Editing an antibody against a bacterial helix-turn-helix protein

A tryptophan sits at the end of a helix in this bacterial helix-turn-helix domain-containing protein, with a glutamine beside it at the start of a loop. An antibody Fv is modelled against this patch. Every effect below comes from computed structures and their predicted interfaces, and none has been confirmed by experiment.

Target: MTEHTQNTIQTKKALTVNEASEYTGIGRNNLRKLITWQKIPVIRIGNKILIRSEVLDQFLKKNEGHNLKNKYEVIAV

Starting design: VH: EVQLVQSGPELKKPGASVKVSCKASGYTFTTYEINWVRQAPGQGLEWMGWISTNFGDTTYADDFKGRFVFSLDTSVSTAYLQISSLKAEDTAVYYCERRNNVVNWGQGTLVTVSS VL: DIQVTQSPSSLSASVGDRVTITCITSTDINSLLNWYQQKPGKVPKLLISGKNTLQPGVPSRFSGSGSGTDFTLTISSLQPEDVATYYCLQLKGDTATFGQGTKVEIK

Backbone model:
């Protein structure tokens, strides 16, 4: 992963699940579960899911010290 | 203000079906899961399960796998509970509950099953 | 299977008494237990989340404690408006289980 790639992703306001996974370090399957558990709000464009980068920043901050694999430990944004 | 308004009371015979509705307002419906909770007359609360309002994924408590089906109509911000093959022991108040960092309850729907 | 044993099933106490209600879970739930109050004829109300976090507007005489498998709701000085049935809710995995409830009455 280069700084150029991270900077490009960080300037995006809305990320796909794959981009959000790279941005946060959370695995894609875990992110999809977090979305299904409605802990992370999303924007839909047809079948596409987008997540605002600001939302991901807030999510990571709120969940310091929490196990993101455990539904009820996760604090919703 | 957040509100969950449920459909009115139902009187049914054994073997029939019922569909309870839970209409949400005051927030974006697809951002918070809906839980269903049952309370038989004079009895305690029973958690039945939840439905994801963004994908429609469901989880049912063990005692509610089978005849109990959660569904959604996101175009009208409404969650549904359908109970098939009604039995007398299904007589209860059924609550919908929006769950997040805080909790909001519907007013409950009494379903009475009697011969 | 997750099992929750709530005790006592009912109690009667005087105004001003300290009241203690206990939930014991079948497995360690890492402090993921909520407490609900249901007054007669009303919908349930969340009092305490995550073992010990008091919800806004809930009187400070209510407190939660415990860890591992043993959890306690305490009312430090019972008031007449506390007549209700109290439920714990065990949260584990993506499921939940209510305790059987404790009916609190005034002598």
């Amino acid at each position: 992963m280069t700084e150029h790639t991270q900077n490009t992703i960080q300037t995006k306001k809305a990320l796909t699940v794959n981009e959000a996974s790279e941005y946060t370090g959370i695995g894609r399957n875990n992110l999809r579960k977090l979305i299904t558990w409605q802990k992370i709000p999303v924007i839909r464009i047809g079948n596409k899911i987008l997540i605002r980068s600001e939302v991901l920043d807030q999510f990571l901050k709120k969940n310091e010290g929490h196990n993101l694999k455990n539904k009820y430990e996760v604090i919703a944004v | 203000e957040v509100q969950l308004v449920q459909s009115g009371p139902e009187l049914k015979k054994p073997g029939a079906s019922v569909k309870v509705s839970c209409k949400a307002s005051g927030y974006t419906f697809t951002t918070y899961e809906i839980n269903w909770v049952r309370q038989a007359p004079g009895q305690g609360l029973e958690w039945m399960g939840w439905i994801s309002t963004n994908f429609g994924d469901t989880t049912y408590a063990d005692d509610f796998k089978g005849r109990f089906v959660f569904s959604l109509d996101t175009s009208v911000s409404t969650a549904y509970l359908q109970i098939s093959s009604l039995k007398a022991e299904d007589t209860a108040v059924y609550y919908c509950e929006r769950r997040n960092n805080v909790v909001n309850w519907g007013q409950g729907t009494l379903v009475t099953v009697s011969s | 299977d997750i099992q929750v044993t709530q005790s006592p099933s009912s109690l009667s106490a005087s105004v001003g008494d300290r009241v203690t209600i206990t939930c014991i879970t079948s497995t360690d739930i890492n402090s993921l237990l909520n407490w609900y109050q249901q007054k007669p004829g009303k919908v349930p109300k969340l009092l305490i989340s995550g073992k010990n976090t008091l919800q806004p507007g809930v009187p400070s005489r209510f407190s939660g404690s415990g860890s591992g498998t043993d959890f306690t709701l305490t009312i430090s000085s019972l008031q007449p408006e506390d007549v209700a049935t109290y439920y714990c809710l065990q949260l584990k995995g993506d499921t939940a289980t209510f305790g059987q409830g404790t009916k609190v009455e005034i002598k």

Binder residues carry H: for the heavy chain or L: for the light, and target residues have no prefix. Numbering is sequential along each chain. Initially the heavy chain surrounds Trp37 and Gln38, while the light chain meets the helical Tyr72 and Glu73. Each mutant is built on the best design so far and compared with it.

We begin with H:Thr31Arg in CDR-H1, where the threonine only grazes Gln38. If this mutant were built, would it outbind the starting design? Prediction: most likely, yes. Arginine packs against Pro41, although H:Asn54 loses its hydrogen bond to the Ile35 backbone. The longer side chain probably reaches loop surface that threonine cannot. The edit is kept.

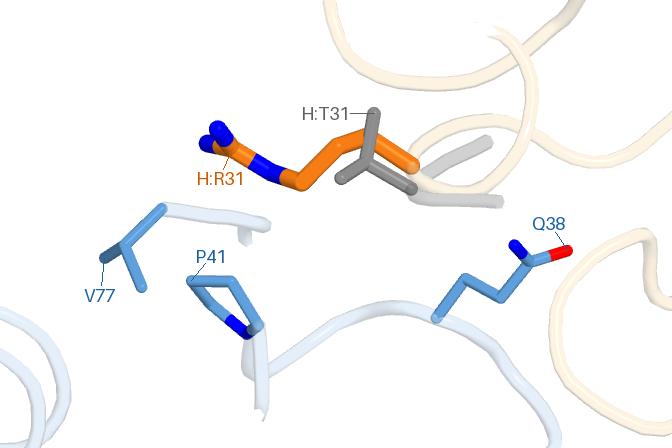
H:Thr31Arg with target Gln38, Pro41 and Val77, showing the old side chain in gray, the new one in orange and target residues in blue. Throughout, dashed lines are the polar contacts of just the one model drawn; the description keeps to bonds found in a majority of the models.

L:Asn30Asp changes a CDR-L1 asparagine that rests against Asn70. Is this mutant better, worse or the same for binding? Prediction: worse. Aspartate hardly reaches Asn70, and despite new packing elsewhere, L:Leu32 and the L:Asp94 backbone lose their hold on Tyr72. A negative charge may be unwelcome so near Glu73.

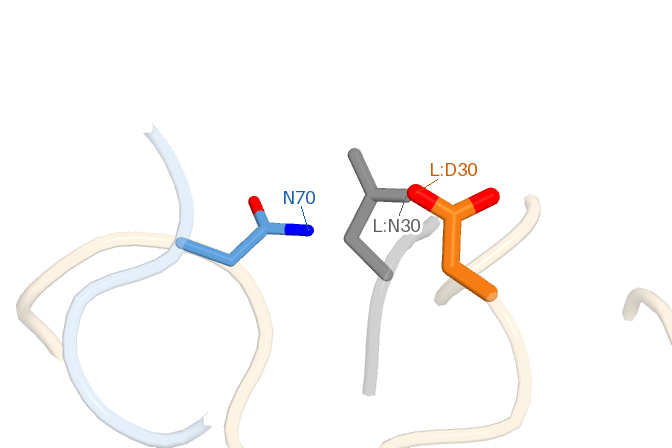
L:Asn30Asp with target Asn70.

L:Leu32Met and L:Lys92Leu come together. The CDR-L1 leucine packs on Tyr72 and Glu73, and the CDR-L3 lysine brushes Tyr72. Would I regret ordering this pair? Prediction: probably, as binding gets worse. Methionine keeps the same partners, and the new leucine just skims Asn70. H:Arg99 moves against Tyr72, while the L:Asp94 backbone loses its hydrogen bond there. That lost bond may matter, but neither edit can be singled out.

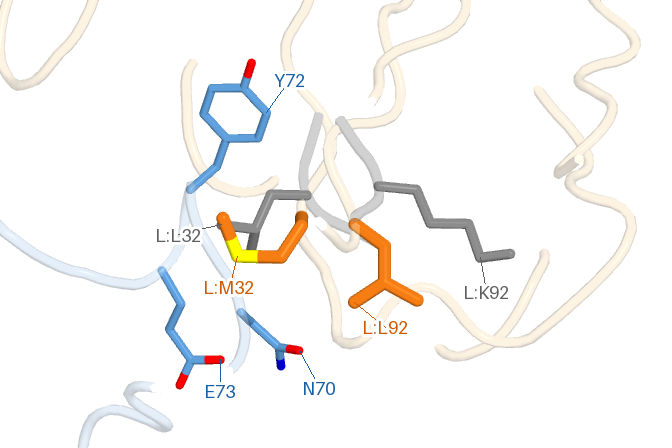
L:Leu32Met and L:Lys92Leu with target Asn70, Tyr72 and Glu73.

H:Tyr32Asn and H:Thr53Leu both concern Gln38. The CDR-H1 tyrosine touches it lightly, and the CDR-H2 threonine hydrogen bonds to it through backbone and side chain. Does this mutant at least match the best design so far? Prediction: no, it falls far short. No reliable bound arrangement emerges, so there are no contacts to read. Losing the threonine hydroxyl could hurt, as could removing an aromatic ring that may support its loop.

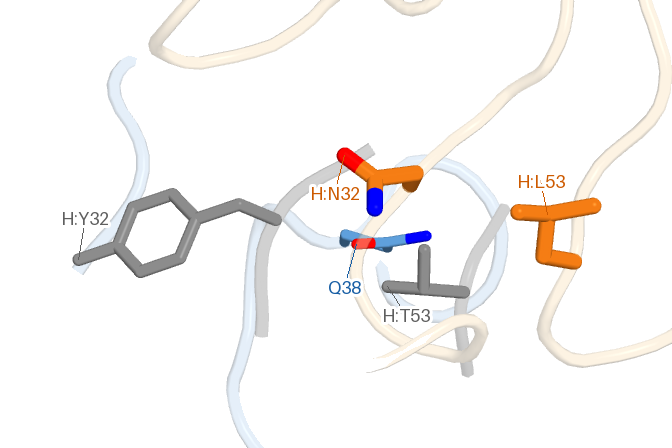
H:Tyr32Asn and H:Thr53Leu with target Gln38.

H:Ser52Gln and H:Phe55Gln alter CDR-H2. The serine packs on Thr36 and hydrogen bonds to its backbone, while the phenylalanine lies against Ile35, Arg44 and Ile49. Would this mutant beat the best design so far? Prediction: probably not; it falls short. H:Gln52 packs on Gln38 without the Thr36 bond, H:Gln55 retains only Arg44, and H:Asp57 leaves Thr36. A polar amide is presumably a poor cover for isoleucines, though either edit could be responsible.

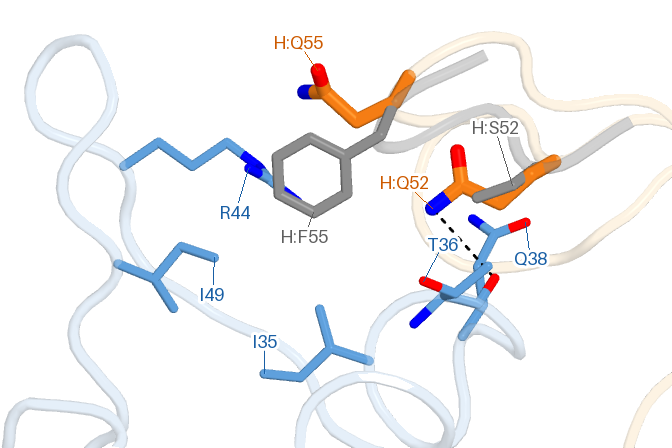
H:Ser52Gln and H:Phe55Gln with target Ile35, Thr36, Gln38, Arg44 and Ile49.

L:Asp94Glu lengthens a CDR-L3 residue whose backbone hydrogen bonds to Tyr72. Does binding come out better, worse or the same? Prediction: better. Glutamate forms a salt bridge with Lys33, hydrogen bonds to Trp37, and packs on Trp37 and Lys71. The L:Thr95 backbone also gains a bond to Tyr72. One extra methylene seems to bring the same charge within reach of good partners. This edit joins H:Thr31Arg.

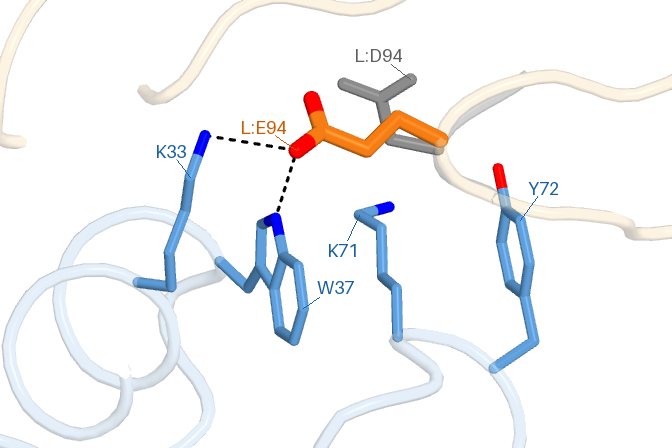
L:Asp94Glu with target Lys33, Trp37, Lys71 and Tyr72.

L:Gly93Val and L:Ala96Tyr enlarge small CDR-L3 residues. Both lightly touch Tyr72, and the glycine also skirts Lys71. Is this an order I'd regret? Prediction: probably, since binding weakens. Valine makes only glancing contacts. The new tyrosine and H:Arg99 pack on Tyr72, but L:Leu32 and L:Thr95 let go of it, and L:Glu94 slips off Lys71. The combined bulk may unsettle the loop.

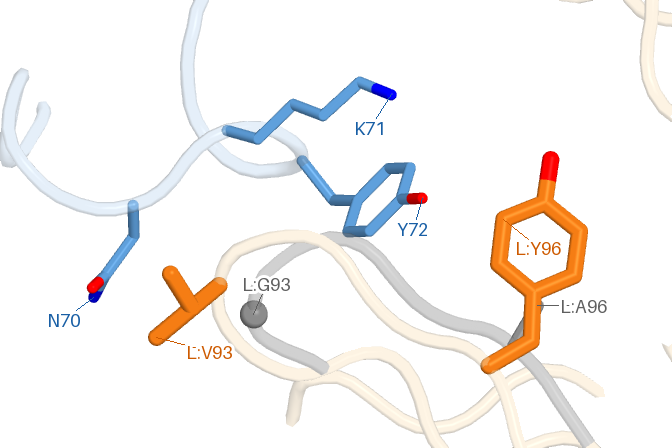
L:Gly93Val and L:Ala96Tyr with target Asn70, Lys71 and Tyr72.

L:Gly93Trp changes that glycine alone, at the edge of Lys71 and Tyr72. Does it bind at least as well as the best design so far? Prediction: no, it falls short. Tryptophan packs on Lys69 and Asn70, and its backbone hydrogen bonds to Asn70 and Lys71. Across the interface, however, H:Asn100 and H:Asn101 lose their bonds to the Gln38 and Ala76 backbones. The local gains may come at the price of shifting the heavy chain's fit.

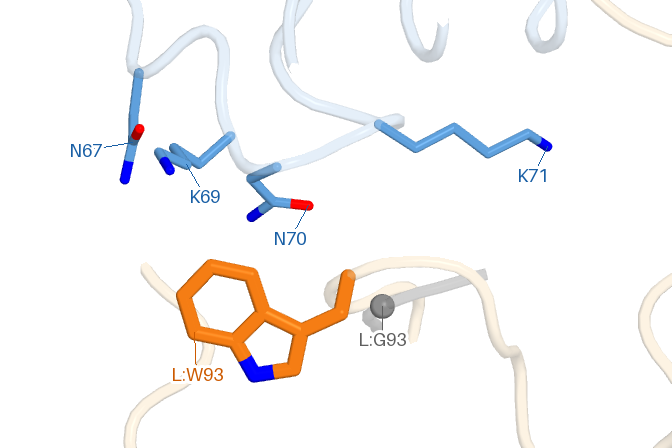
L:Gly93Trp with target Asn67, Lys69, Asn70 and Lys71.

H:Ser52Asn and H:Asp57Ile return to CDR-H2. Both old residues pack on Thr36, and the serine hydrogen bonds to its backbone. If built, would this mutant outbind the best design so far? Prediction: most likely, yes. Asparagine keeps that bond and packs on Gln38, isoleucine lies against Thr36, and H:Phe55 gains Val42. Isoleucine may suit the threonine's methyl group better than a carboxylate does, but the credit belongs to the pair. Both edits are carried forward.

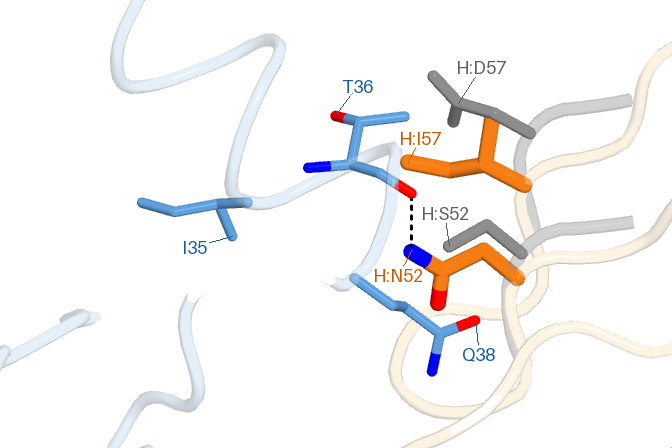
H:Ser52Asn and H:Asp57Ile with target Ile35, Thr36 and Gln38.

H:Arg99His is paired with L:Asn30Asp. The CDR-H3 arginine has no lasting target contact, and the asparagine now only brushes Asn70 and Glu73. Is the mutant better, worse or the same? Prediction: worse. Histidine packs on Tyr72 and aspartate hydrogen bonds to Asn70, but H:Asn100 leaves Ala76 and L:Thr95 loses its Tyr72 bond. This fits the earlier setback with aspartate, while leaving histidine's own effect unknown.

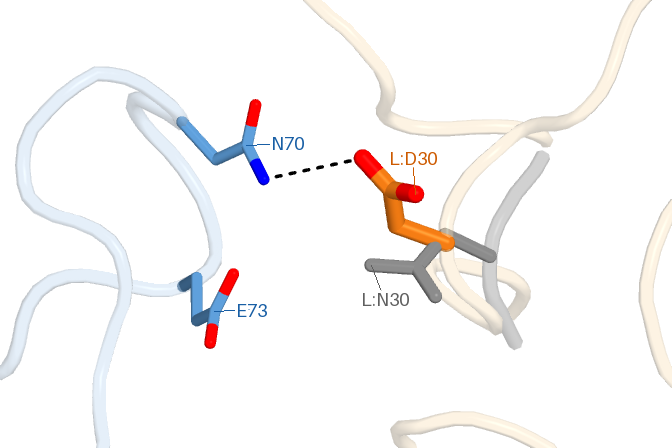
L:Asn30Asp with target Asn70 and Glu73.

H:Arg31His replaces the CDR-H1 arginine, which by now both packs on Pro41 and hydrogen bonds to the Val77 backbone. Would I regret ordering it? Prediction: probably, as binding gets much worse. Histidine packs on Lys62 and Ile75 instead, and the links from H:Asn100 to Ala76, L:Glu94 to Lys71 and L:Thr95 to Tyr72 disappear. Arginine's reach and charge likely suit the end of the target chain in a way the shorter, mostly neutral ring cannot.

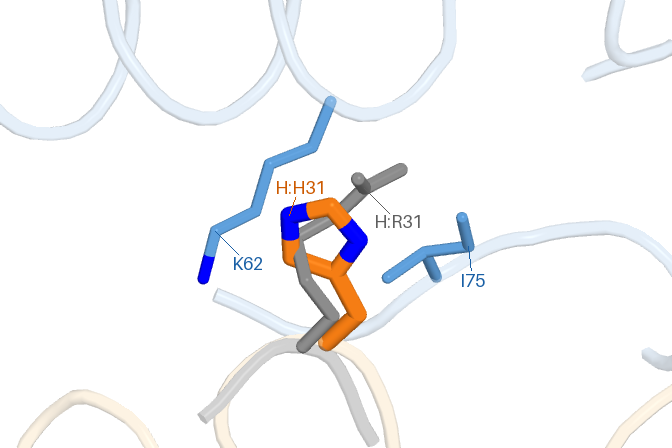
H:Arg31His with target Lys62 and Ile75, the old binder laid onto the new pose.

H:Asn52Lys changes the CDR-H2 residue that bonds to the Thr36 backbone and packs on Gln38. Does this mutant hold level with the best design so far? Prediction: no, it falls far below. The complex has no trustworthy modelled arrangement. With no contacts to consult, one guess is that a long, charged side chain fits badly where short, neutral ones have served.

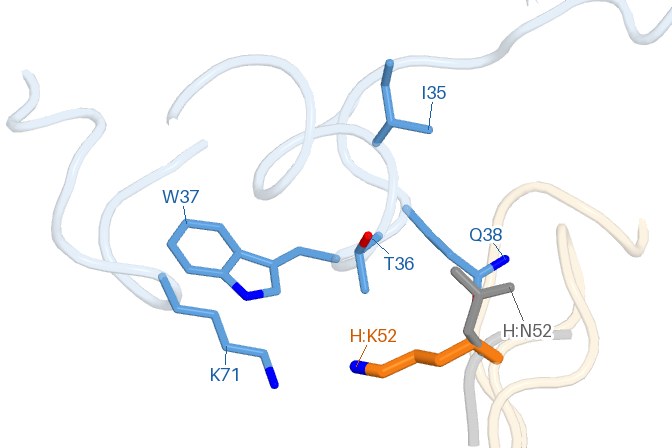
H:Asn52Lys with target Ile35, Thr36, Trp37, Gln38 and Lys71.

L:Leu91Thr shortens a CDR-L3 leucine that packs on Tyr72. Would this mutant beat the best design so far? Prediction: probably not; it comes out weaker. Threonine still meets Tyr72, and H:Arg99 joins it, but L:Thr95 loses its bond there, L:Glu94 leaves Lys71 and H:Asn100 leaves Ala76. The larger, nonpolar leucine may seat the aromatic ring more securely.

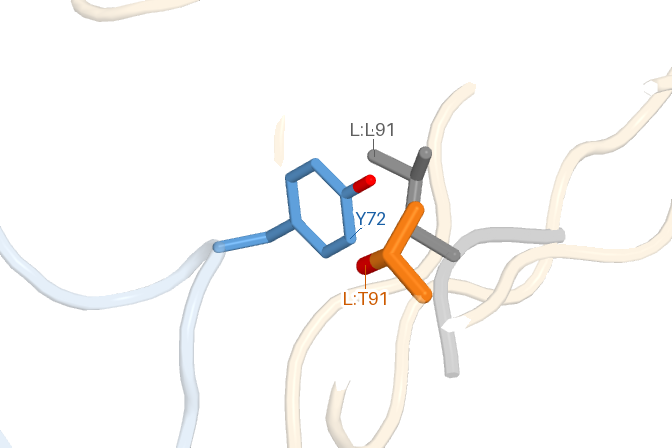
L:Leu91Thr with target Tyr72.

H:Asn101Leu replaces a CDR-H3 asparagine that packs on Ala76 and hydrogen bonds to its backbone. Is binding better, worse or the same? Prediction: about the same. Leucine makes only faint contact with Ala76, and H:Asn100 loses both its Lys39 hydrogen bond and its Ala76 packing. These losses do not explain the tie. The asparagine stays.

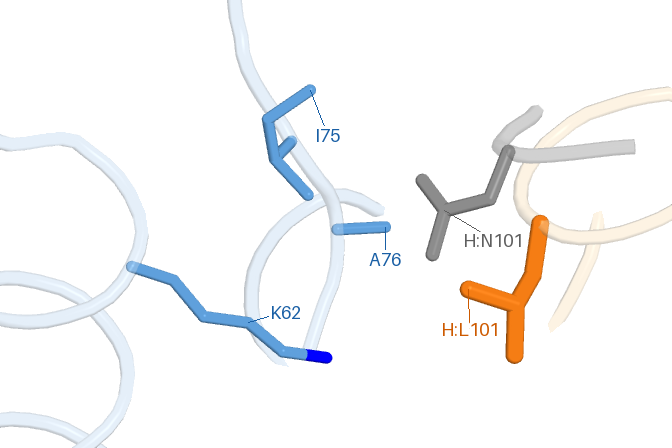
H:Asn101Leu with target Lys62, Ile75 and Ala76.

H:Thr53Ile changes only the CDR-H2 threonine whose backbone and side chain hydrogen bond to Gln38. Is it something I'd regret ordering? Prediction: probably, because binding drops sharply. The backbone bond survives, but the side-chain bond goes. H:Glu33 also loses its backbone bond to Gln38, H:Phe55 leaves Val42 and L:Thr95 releases Tyr72. Isoleucine branches like threonine, so the missing hydroxyl is the likely cause, perhaps along with the added bulk. The earlier mutant containing leucine here is consistent with that.

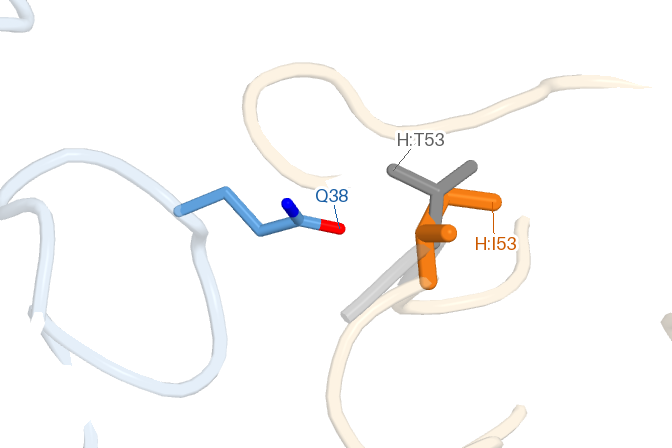
H:Thr53Ile with target Gln38.

H:Asn52Met offers another replacement for the asparagine that holds the Thr36 backbone and rests on Gln38. Is this mutant at least as good as the best design so far? Prediction: no, it falls short. Methionine packs on Thr36, Trp37 and Gln38 without the hydrogen bond. H:Asn54 gains contacts with Ile35 and Gln38, but H:Trp50 loses Trp37, and H:Phe55 loses Val42 and Ile49. Together with glutamine and lysine, this suggests that long side chains disturb this position.

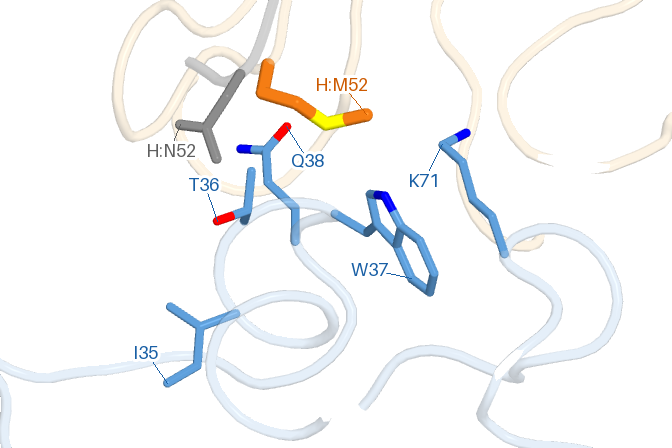
H:Asn52Met with target Ile35, Thr36, Trp37, Gln38 and Lys71.

The best design overall carries H:Thr31Arg, H:Ser52Asn, H:Asp57Ile and L:Asp94Glu. It is predicted to bind far better than the start, with a confidently modelled interface.

Final design: VH: EVQLVQSGPELKKPGASVKVSCKASGYTFTRYEINWVRQAPGQGLEWMGWINTNFGITTYADDFKGRFVFSLDTSVSTAYLQISSLKAEDTAVYYCERRNNVVNWGQGTLVTVSS VL: DIQVTQSPSSLSASVGDRVTITCITSTDINSLLNWYQQKPGKVPKLLISGKNTLQPGVPSRFSGSGSGTDFTLTISSLQPEDVATYYCLQLKGETATFGQGTKVEIK

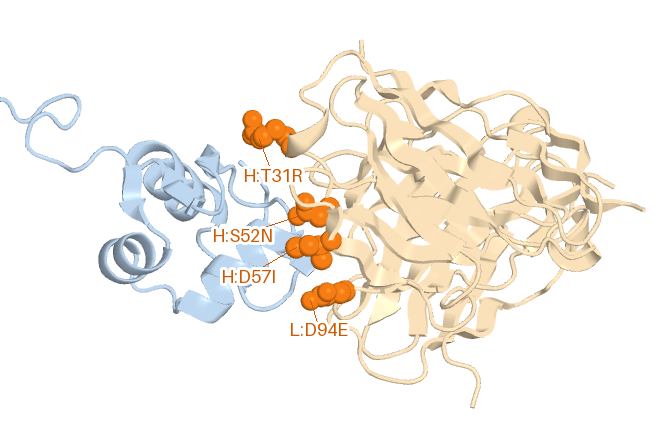
The whole final complex, with the target in pale blue, the binder in pale orange and side chains that differ from the start as orange spheres.

So what does this target want? The predictions favor a polar network around Gln38, built from the backbones of H:Thr30, H:Glu33 and H:Thr53 and from the H:Thr53 hydroxyl. Next door, they favor a short hydrogen bond donor at H:52 for the Thr36 backbone, with asparagine there and isoleucine at H:57 doing best as a pair. The best model also uses aromatic rings, with H:Trp50 against Trp37 and Lys71, and H:Phe55 over Ile35, Val42, Arg44 and Ile49.

Charged side chains fare well in the predictions when they reach a partner: arginine at H:31 for Pro41 and Val77, glutamate at L:94 for Lys33 and Trp37, and the original H:Glu33 for Lys71. Around Tyr72, the models favor keeping leucine at L:91, alongside L:Leu32 and the backbone bonds of CDR-L3. They argue against nonpolar replacements at H:53, long side chains at H:52, histidine at H:31, aspartate at L:30 and bulk at L:93.